# Mutating a nanobody against a Euzebyales carrier domain protein

The target is a carrier domain-containing protein from Euzebyales, possibly just one domain of it: MTDPSRPSRPDPRIATALRDLFGIPESDLRADAELDADLHLDSLSVVELQVALEESTGVRINPEDPSAIRTLGDLQSVLEAAIATGQPAFPSLKLSEDR

The starting binder is a nanobody (VHH): EVQLVESGGGLVQTGGSLRLSCTASGSIIRFLSMGWYRQVPGTQYELVAGITSSGAIVYEDSVKGRFTISRDNAKNTLYLQMNSLKPEDTGMYYCAGRSYGLLARSWGQGTQVTVSS

Co-folded model of the target and the binder:
């Protein structure tokens, strides 16, 4: 069953991270693609992706239940929720303006 | 190109402990992540434990509470402390690291861990 609220293509930051870290082409990035089974990402790969996304967005990505993130669409929803809360991923970054 | 060399494997009795080391030929701060993988006979490689550049740590469920991953950036070394070893922990253990900007992980040659009953 397709969730109409999910975008037909992933967030550009997710697409960039998957391509840059894992060489996964945008053509493989469907909302129902399973991170483990279809994209071949183990749990370390998922955490690598999380670090990359926190760096690109500046917001903390800390899902309540990481095991509930099975598909690319799930990851998209987690990113959207994290951006909506706006909690800084790196609190010291708020002080970096005066380098 | 960074080379990874594992050591510390061996034969140990059930309930015993081993400490694996992985020494890099260059600075490990260049890795986005490092981890330990194992291959048990008849299975695919599986992640045992990993650590990212930000310090985030993951463990396979079967080793949580028994294994501890750590790193020493000054010595360019990744460690795996393995306590309360079980026969099902037997396998070839590999150190791996993912460099920023590179798709493939760098892998060591592996070190054998054998846990006897």
């Amino acid at each position: 069953m397709t969730d109409p609220s999910r975008p037909s293509r992933p967030d550009p930051r997710i697409a960039t991270a998957l391509r840059d870290l894992f060489g996964i082409p945008e053509s493989d990035l469907r909302a129902d693609a399973e991170l483990d089974a279809d994209l071949h990402l183990d749990s370390l790969s998922v955490v690598e992706l999380q670090v990359a996304l926190e760096e690109s967005t500046g917001v903390r990505i800390n899902p309540e239940d990481p095991s509930a993130i099975r598909t690319l669409g799930d990851l998209q929803s987690v990113l959207e929720a994290a951006i909506a809360t706006g909690q800084p991923a790196f609190p010291s970054l708020k002080l970096s303006e005066d380098r | 190109e960074v080379q990874l060399v594992e050591s510390g494997g061996g034969l140990v009795q059930t309930g015993g402990s081993l400490r694996l080391s992985c020494t890099a030929s260059g600075s490990i701060i260049r890795f986005l992540s490092m981890g330990w993988y194992r291959q048990v006979p008849g299975t695919q490689y599986e992640l045992v434990a990993g650590i990212t550049s930000s310090g985030a740590i993951v463990y396979e469920d079967s080793v949580k509470g028994r294994f501890t991953i750590s790193r020493d950036n000054a010595k360019n070394t990744l460690y795996l402390q393995m306590n309360s070893l079980k026969p099902e922990d037997t396998g070839m253990y590999y150190c791996a690291g993912r460099s920023y900007g590179l798709l493939a992980r760098s892998w060591g040659q592996g070190t054998q861990v054998t846990v006897s009953s």

The site is mostly helical and mixes hydrophobic target residues (Leu21, Phe22, Leu44, Val47, Val51) with polar ones (Asp42, Ser45, Glu48). The nanobody's CDR1 loop lies against target Glu48 and its neighbours, CDR2 covers Leu44 and the valines, and CDR3 reaches from Glu48 across to Leu21 and Phe22. Numbering is sequential along each chain and follows no antibody scheme.

All structures and binding effects described here are computed predictions, not experimental findings. Each mutant is built from and compared with the current lead, the best design so far.

## A56W/R105L

A56W/R105L is predicted to bind more weakly than the starting design. In CDR2, Ala56 only grazes target Val47, whereas tryptophan rests against Val47 and Gln50. In CDR3, however, leucine gives up Arg105's hydrogen bond to target Ser45 and salt bridge to Glu48. The added packing may be too little to offset those losses.

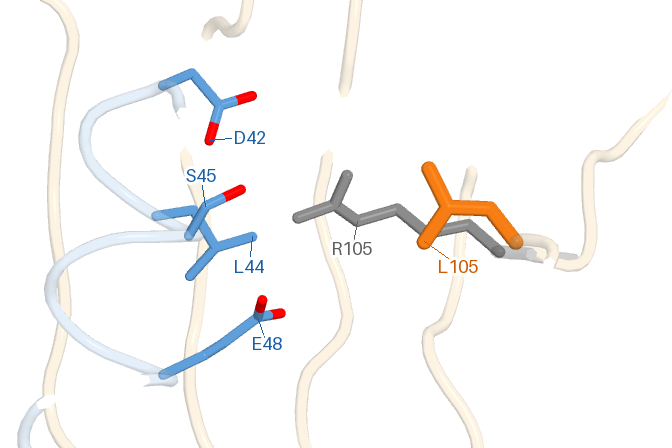
R105L beside target Asp42, Leu44, Ser45 and Glu48, with the old side chain gray, the new one orange and target residues blue. Only one of the repeated predictions is pictured each time, with dashes for its possible hydrogen bonds; the text counts only contacts that most of the models share.

## R98S/R105K

Predicted affinity decreases sharply with R98S/R105K, and the binder cannot be placed reliably. Both CDR3 arginines originally pair with target Glu48, and Arg98 also lies against target Phe22 and hydrogen-bonds to the Leu21 backbone. Serine probably lacks the reach, while lysine keeps the charge but not arginine's flat array of hydrogen-bond donors.

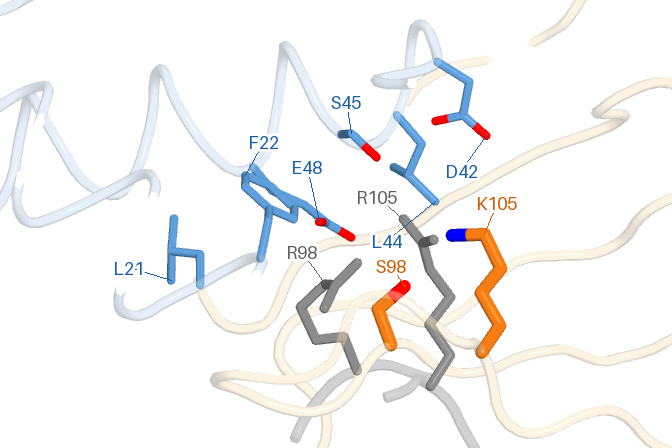
R98S and R105K near target Leu21, Phe22, Ser45 and Glu48.

## G35R/L103H

G35R/L103H is predicted to be strongly damaging. Binder Gly35, in CDR1, brushes target Leu44, and Leu103, in CDR3, covers target Leu21, Phe22 and Gly23. Arginine may not fit where there was no side chain, but the mutant's pose is too uncertain to show this.

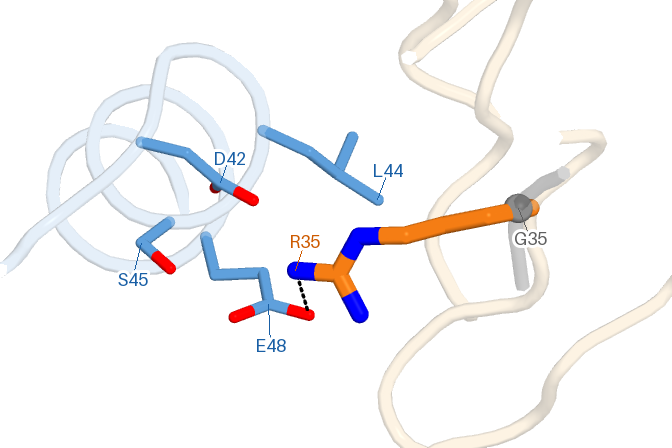
G35R with target Asp42, Leu44, Ser45 and Glu48.

## V58E/R105W

V58E/R105W is predicted to bind far more weakly, and no dependable complex emerges. Glutamate puts a charge where CDR2's Val58 meets the hydrophobic target Leu44, while tryptophan removes Arg105's salt bridge to target Glu48. Both make the binder more negative, which plausibly suits this acidic site poorly.

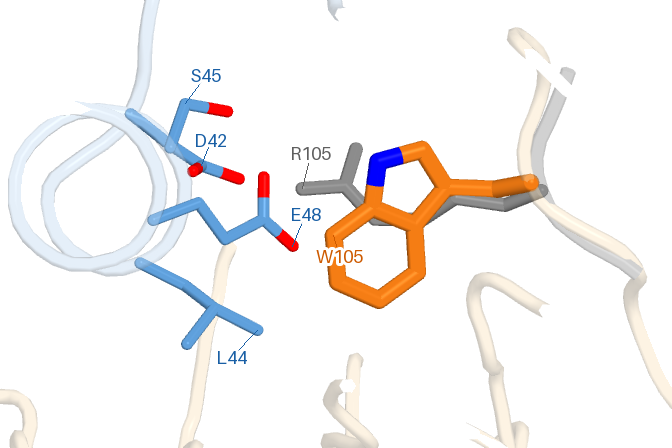
R105W laid onto the current lead's pose, near target Asp42, Ser45 and Glu48.

## L103A/R105L

With L103A/R105L, predicted affinity decreases. The short Ala103 only skims target Leu21 and Phe22, and Leu105 again finds no lasting partner. Binder Thr52 also loses its packing against target Val51, and binder Arg98 its hydrogen bond to the target's Leu21 backbone, suggesting that the loosening spreads beyond the mutated positions.

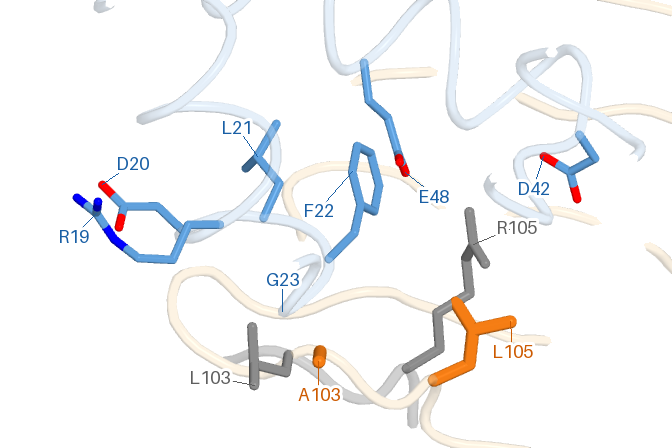
L103A and R105L with target Leu21, Phe22, Gly23, Asp42 and Glu48.

## M34I/L103E

M34I/L103E is predicted to be tolerated, with about the same affinity, so the starting design remains the current lead. In CDR1, isoleucine loses Met34's faint contact with target Leu44. Glu103 trades leucine's packing for light contact with target Arg19, Asp20, Leu21 and Gly23. Leucine thus seems dispensable here, perhaps because the target's nearby arginine accommodates an acid.

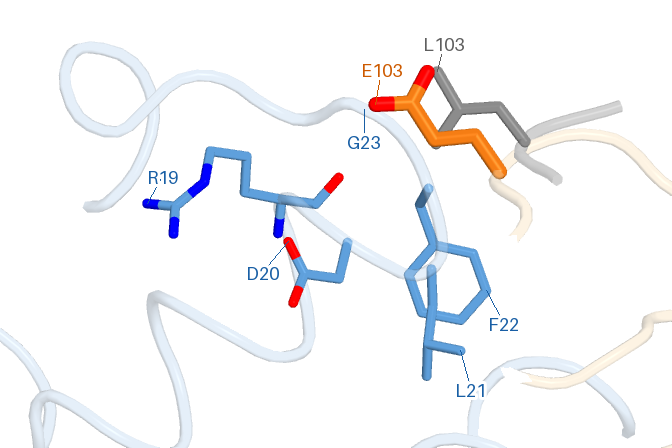
L103E beside the target stretch from Arg19 to Gly23.

## G50W/R98W

Predicted affinity decreases steeply for G50W/R98W, which has no trustworthy pose. Gly50 in CDR2 sits just within reach of target Leu44, where a large ring may clash. Tryptophan also cannot reproduce Arg98's salt bridge to target Glu48. Either mutation could be responsible.

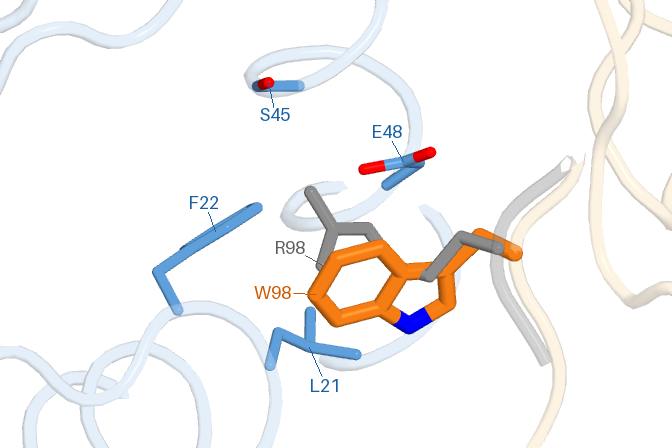
R98W superimposed on the current lead's pose, with target Leu21, Phe22, Ser45 and Glu48.

## R98K/R105A

R98K/R105A is predicted to be damaging. Lys98 preserves the hydrogen bond to the target's Leu21 backbone and lies against Leu21 and Phe22, but it does not pair with Glu48. Ala105 makes no stable contact, and binder Leu103 slips off target Phe22. Leaving Glu48 without a salt bridge is a likely cost.

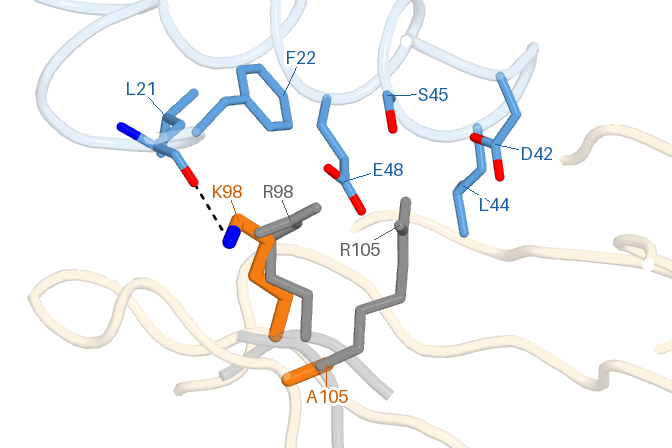
R98K and R105A facing target Leu21, Phe22, Ser45 and Glu48.

## S99Y/Y100R

S99Y/Y100R is predicted to bind more tightly and becomes the current lead. In CDR3, Tyr99 grazes target Leu21 where serine had no regular contact. Arg100 settles against that same leucine, whereas Tyr100 only brushed target Glu55.

The more telling change is in the main chain. Binder Gly101 now forms backbone-to-backbone hydrogen bonds with target Asp20 and Leu21, and binder Leu103 does likewise with target Phe22. This pairing appears to outweigh the loss of Thr52's packing against target Val47 and Val51 and of Arg105's salt bridge to target Glu48.

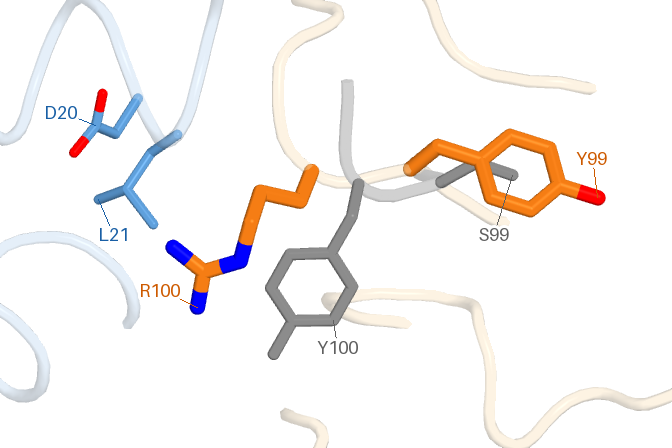
S99Y and Y100R near target Asp20 and Leu21, with the old binder laid onto the new pose.

## L32N/L102R

Predicted affinity increases with L32N/L102R, and both mutations are carried forward. In CDR1, Leu32 lay against target Leu21 and Glu48. Asparagine instead hydrogen-bonds to Glu48, and its amide is probably a better neighbour for a carboxylate. In CDR3, Arg102 stays at the fringe of target Leu21 and Phe22, much as leucine did. Binder Val58 loses its packing against target Leu44.

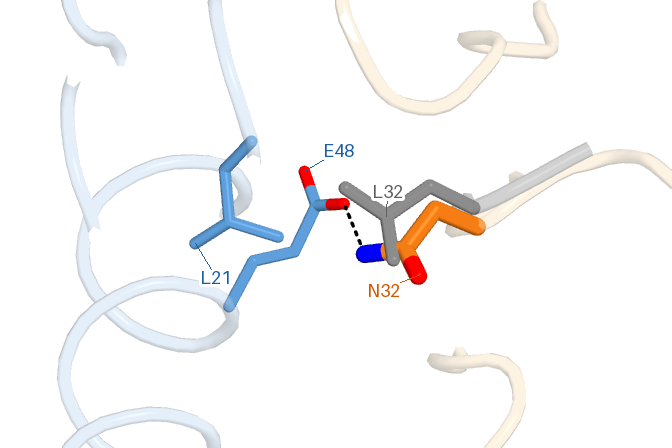
L32N next to target Leu21 and Glu48.

## S33K/G101W

S33K/G101W is predicted to be severely damaging, and the binding geometry is unresolved. In the current lead, CDR1's Ser33 nestles against target Leu44 and hydrogen-bonds to Glu48. Lysine may be too long for that space despite its complementary charge, and tryptophan may disrupt Gly101's pairing with the target backbone.

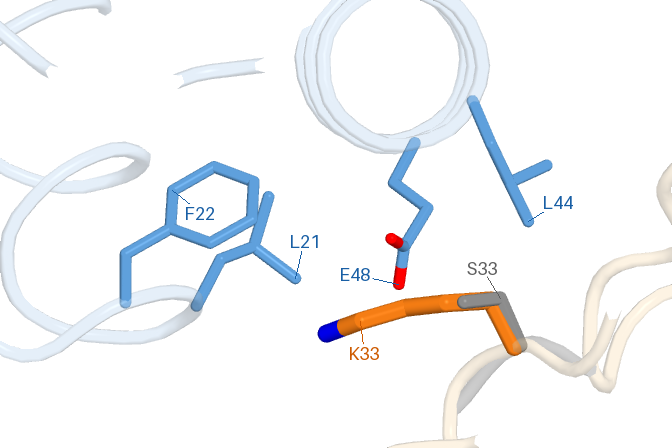
S33K placed on the current lead's pose, among target Leu21, Phe22, Leu44 and Glu48.

## S54T/G101V

S54T/G101V is predicted to bind much more weakly. In CDR2, Thr54 meets target Val51 more fully than serine did, but Val101 loses the backbone bonds to target Asp20 and Leu21. The binder shifts, breaking Asn32's bond to target Glu48 and the contacts of Arg98 and Arg100 with target Leu21. Glycine may allow a loop shape that branched valine resists.

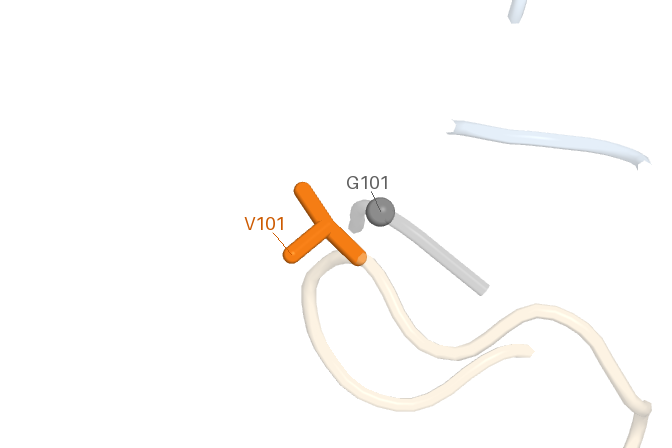
G101V, with the old binder laid onto the new pose and no target residue close enough to draw.

## R102E/L103Y

R102E/L103Y is predicted to be advantageous, making it the current lead. Leu103 rested on target Phe22 and His40. Tyrosine keeps the backbone bond to Phe22, leans on target Ile24 and hydrogen-bonds to the Leu39 backbone, presumably through its hydroxyl. Binder Val58 regains target Leu44, and Arg98's hydrogen bond moves from target Leu21 to Ser45.

Glu102 remains peripheral despite the charge reversal. Tyrosine offers the more visible explanation, but neither mutation is tested alone.

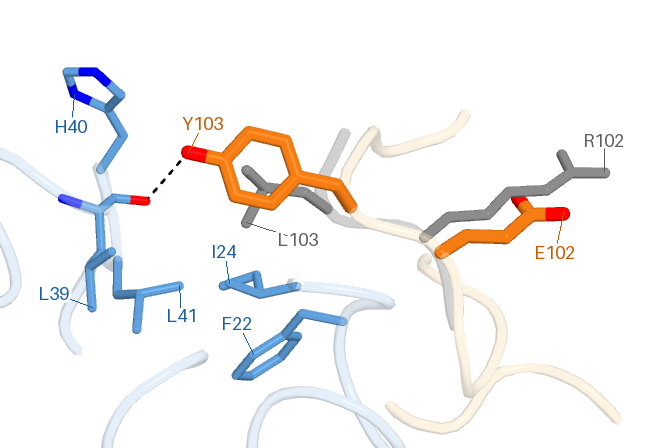
R102E and L103Y with target Phe22, Ile24, Leu39 and His40.

## S33L/R100H

For S33L/R100H, predicted affinity decreases greatly, and no convincing pose is found. Leucine adds bulk and removes the Ser33 hydroxyl beside target Glu48. Histidine, shorter and usually neutral, may fail to lie along target Leu21 as Arg100 does.

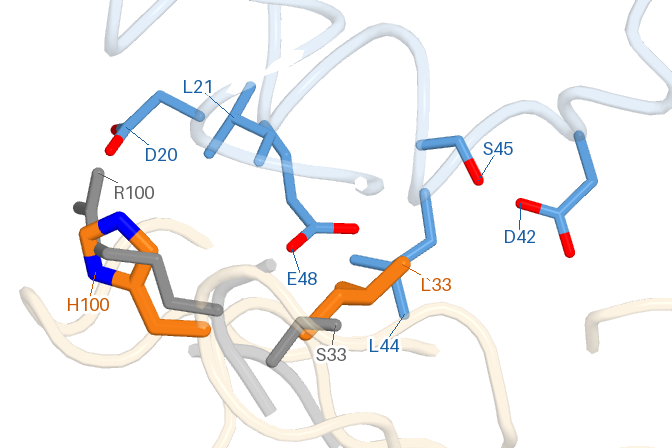
S33L and R100H overlaid on the current lead's pose, near target Asp20, Leu21, Leu44 and Glu48.

## N32A/S33M

N32A/S33M is predicted to be highly damaging. Ala32 merely brushes target Leu21 and Met33 still meets target Leu44, but neither hydrogen-bonds to Glu48, which may explain why the binder moves. Framework Tyr37 picks up target Leu44 as Val58 lets go of it. In CDR3, Gly101 and Tyr103 lose their bonds to target Leu21 and Leu39, respectively.

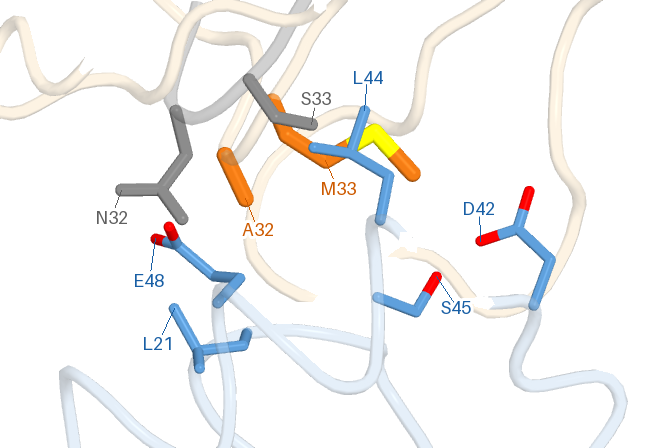
N32A and S33M beside target Leu21, Leu44 and Glu48.

## S33W/V58N

S33W/V58N is predicted to bind far more weakly, with its placement left in doubt. Tryptophan probably overfills Ser33's space beside target Leu44 and Glu48. Asparagine, meanwhile, offers a polar amide where Val58 covered the hydrophobic target residues Leu44 and Val47.

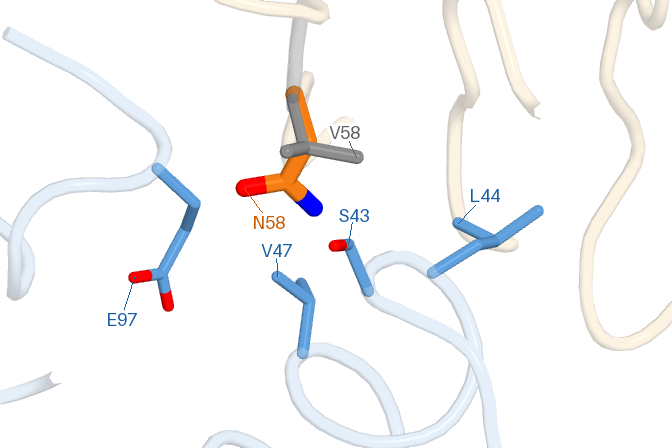
V58N laid onto the current lead's pose, with target Ser43, Leu44, Val47 and Glu97.

## S54I/R98F

Predicted affinity decreases sharply with S54I/R98F. Ile54 turns serine's light touch on target Val51 into real packing. Phe98 still lies against target Phe22 but cannot supply arginine's bonds to Ser45 and Glu48. Binder Tyr103 and Arg105 also lose their hydrogen bonds to target Leu39 and Ser45, so hydrophobic contact seems a poor substitute for this polar network.

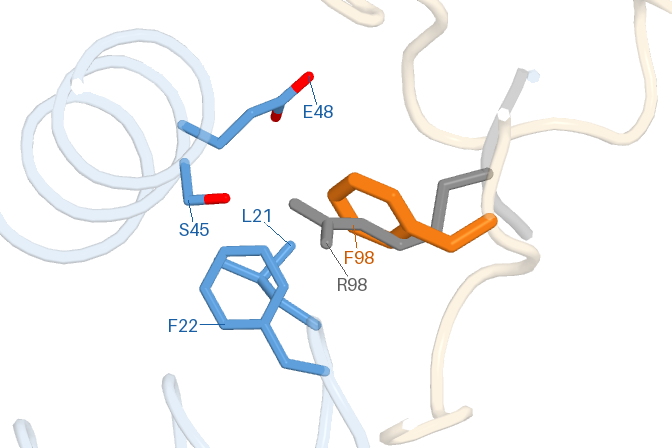
R98F among target Leu21, Phe22, Ser45 and Glu48.

## The final design: L32N/S99Y/Y100R/L102E/L103Y

The best design overall accumulates S99Y/Y100R, L32N/L102R and R102E/L103Y. It is predicted to bind far more tightly than the start, and its interface is modelled with confidence.

Its sequence is: EVQLVESGGGLVQTGGSLRLSCTASGSIIRFNSMGWYRQVPGTQYELVAGITSSGAIVYEDSVKGRFTISRDNAKNTLYLQMNSLKPEDTGMYYCAGRYRGEYARSWGQGTQVTVSS

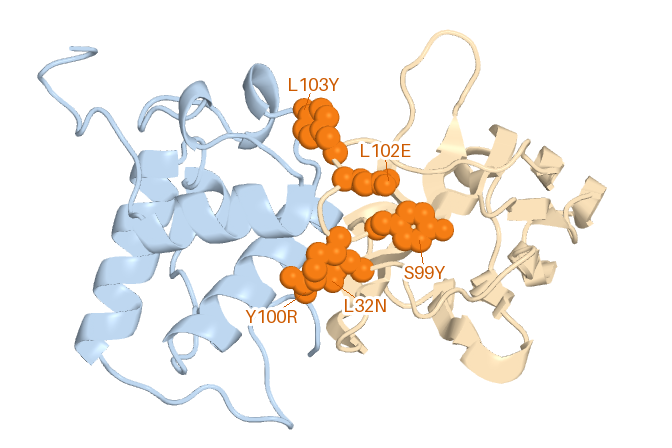
The final complex, with the target pale blue, the binder pale orange and side chains that differ from the start as orange spheres.

## What this target wants from a binder

Because the mutations come in pairs, the preferences of single positions are inferences. The predictions favor polar partners for target Asp42, Ser45 and Glu48. Binder Asn32 and Ser33 hydrogen-bond to Glu48, Arg98 links Glu48 with Ser45, and Arg105 ends up linking Ser45 with Asp42, which also accepts a hydrogen bond from framework Tyr37. Alongside, the target's Leu44 and Val47 patch suits hydrophobic side chains, supplied by binder Leu47 and Val58.

They also favor a CDR3 that pairs with the target backbone from Asp20 to Phe22. The preferred loop has Tyr99, a long Arg100 lying on target Leu21, glycine at 101, and a Tyr103 that both packs and hydrogen-bonds. Position 102 accepts either charge.

The predictions argue against enlarging binder Ser33 or Gly101, replacing Arg98 or Arg105 and, on thinner evidence, adding bulk at Gly35 or Gly50 or making Val58 polar. Extra packing at binder positions 54 or 56 never makes up for the polar contacts lost with it, so the favored design keeps its hydrogen-bond network intact.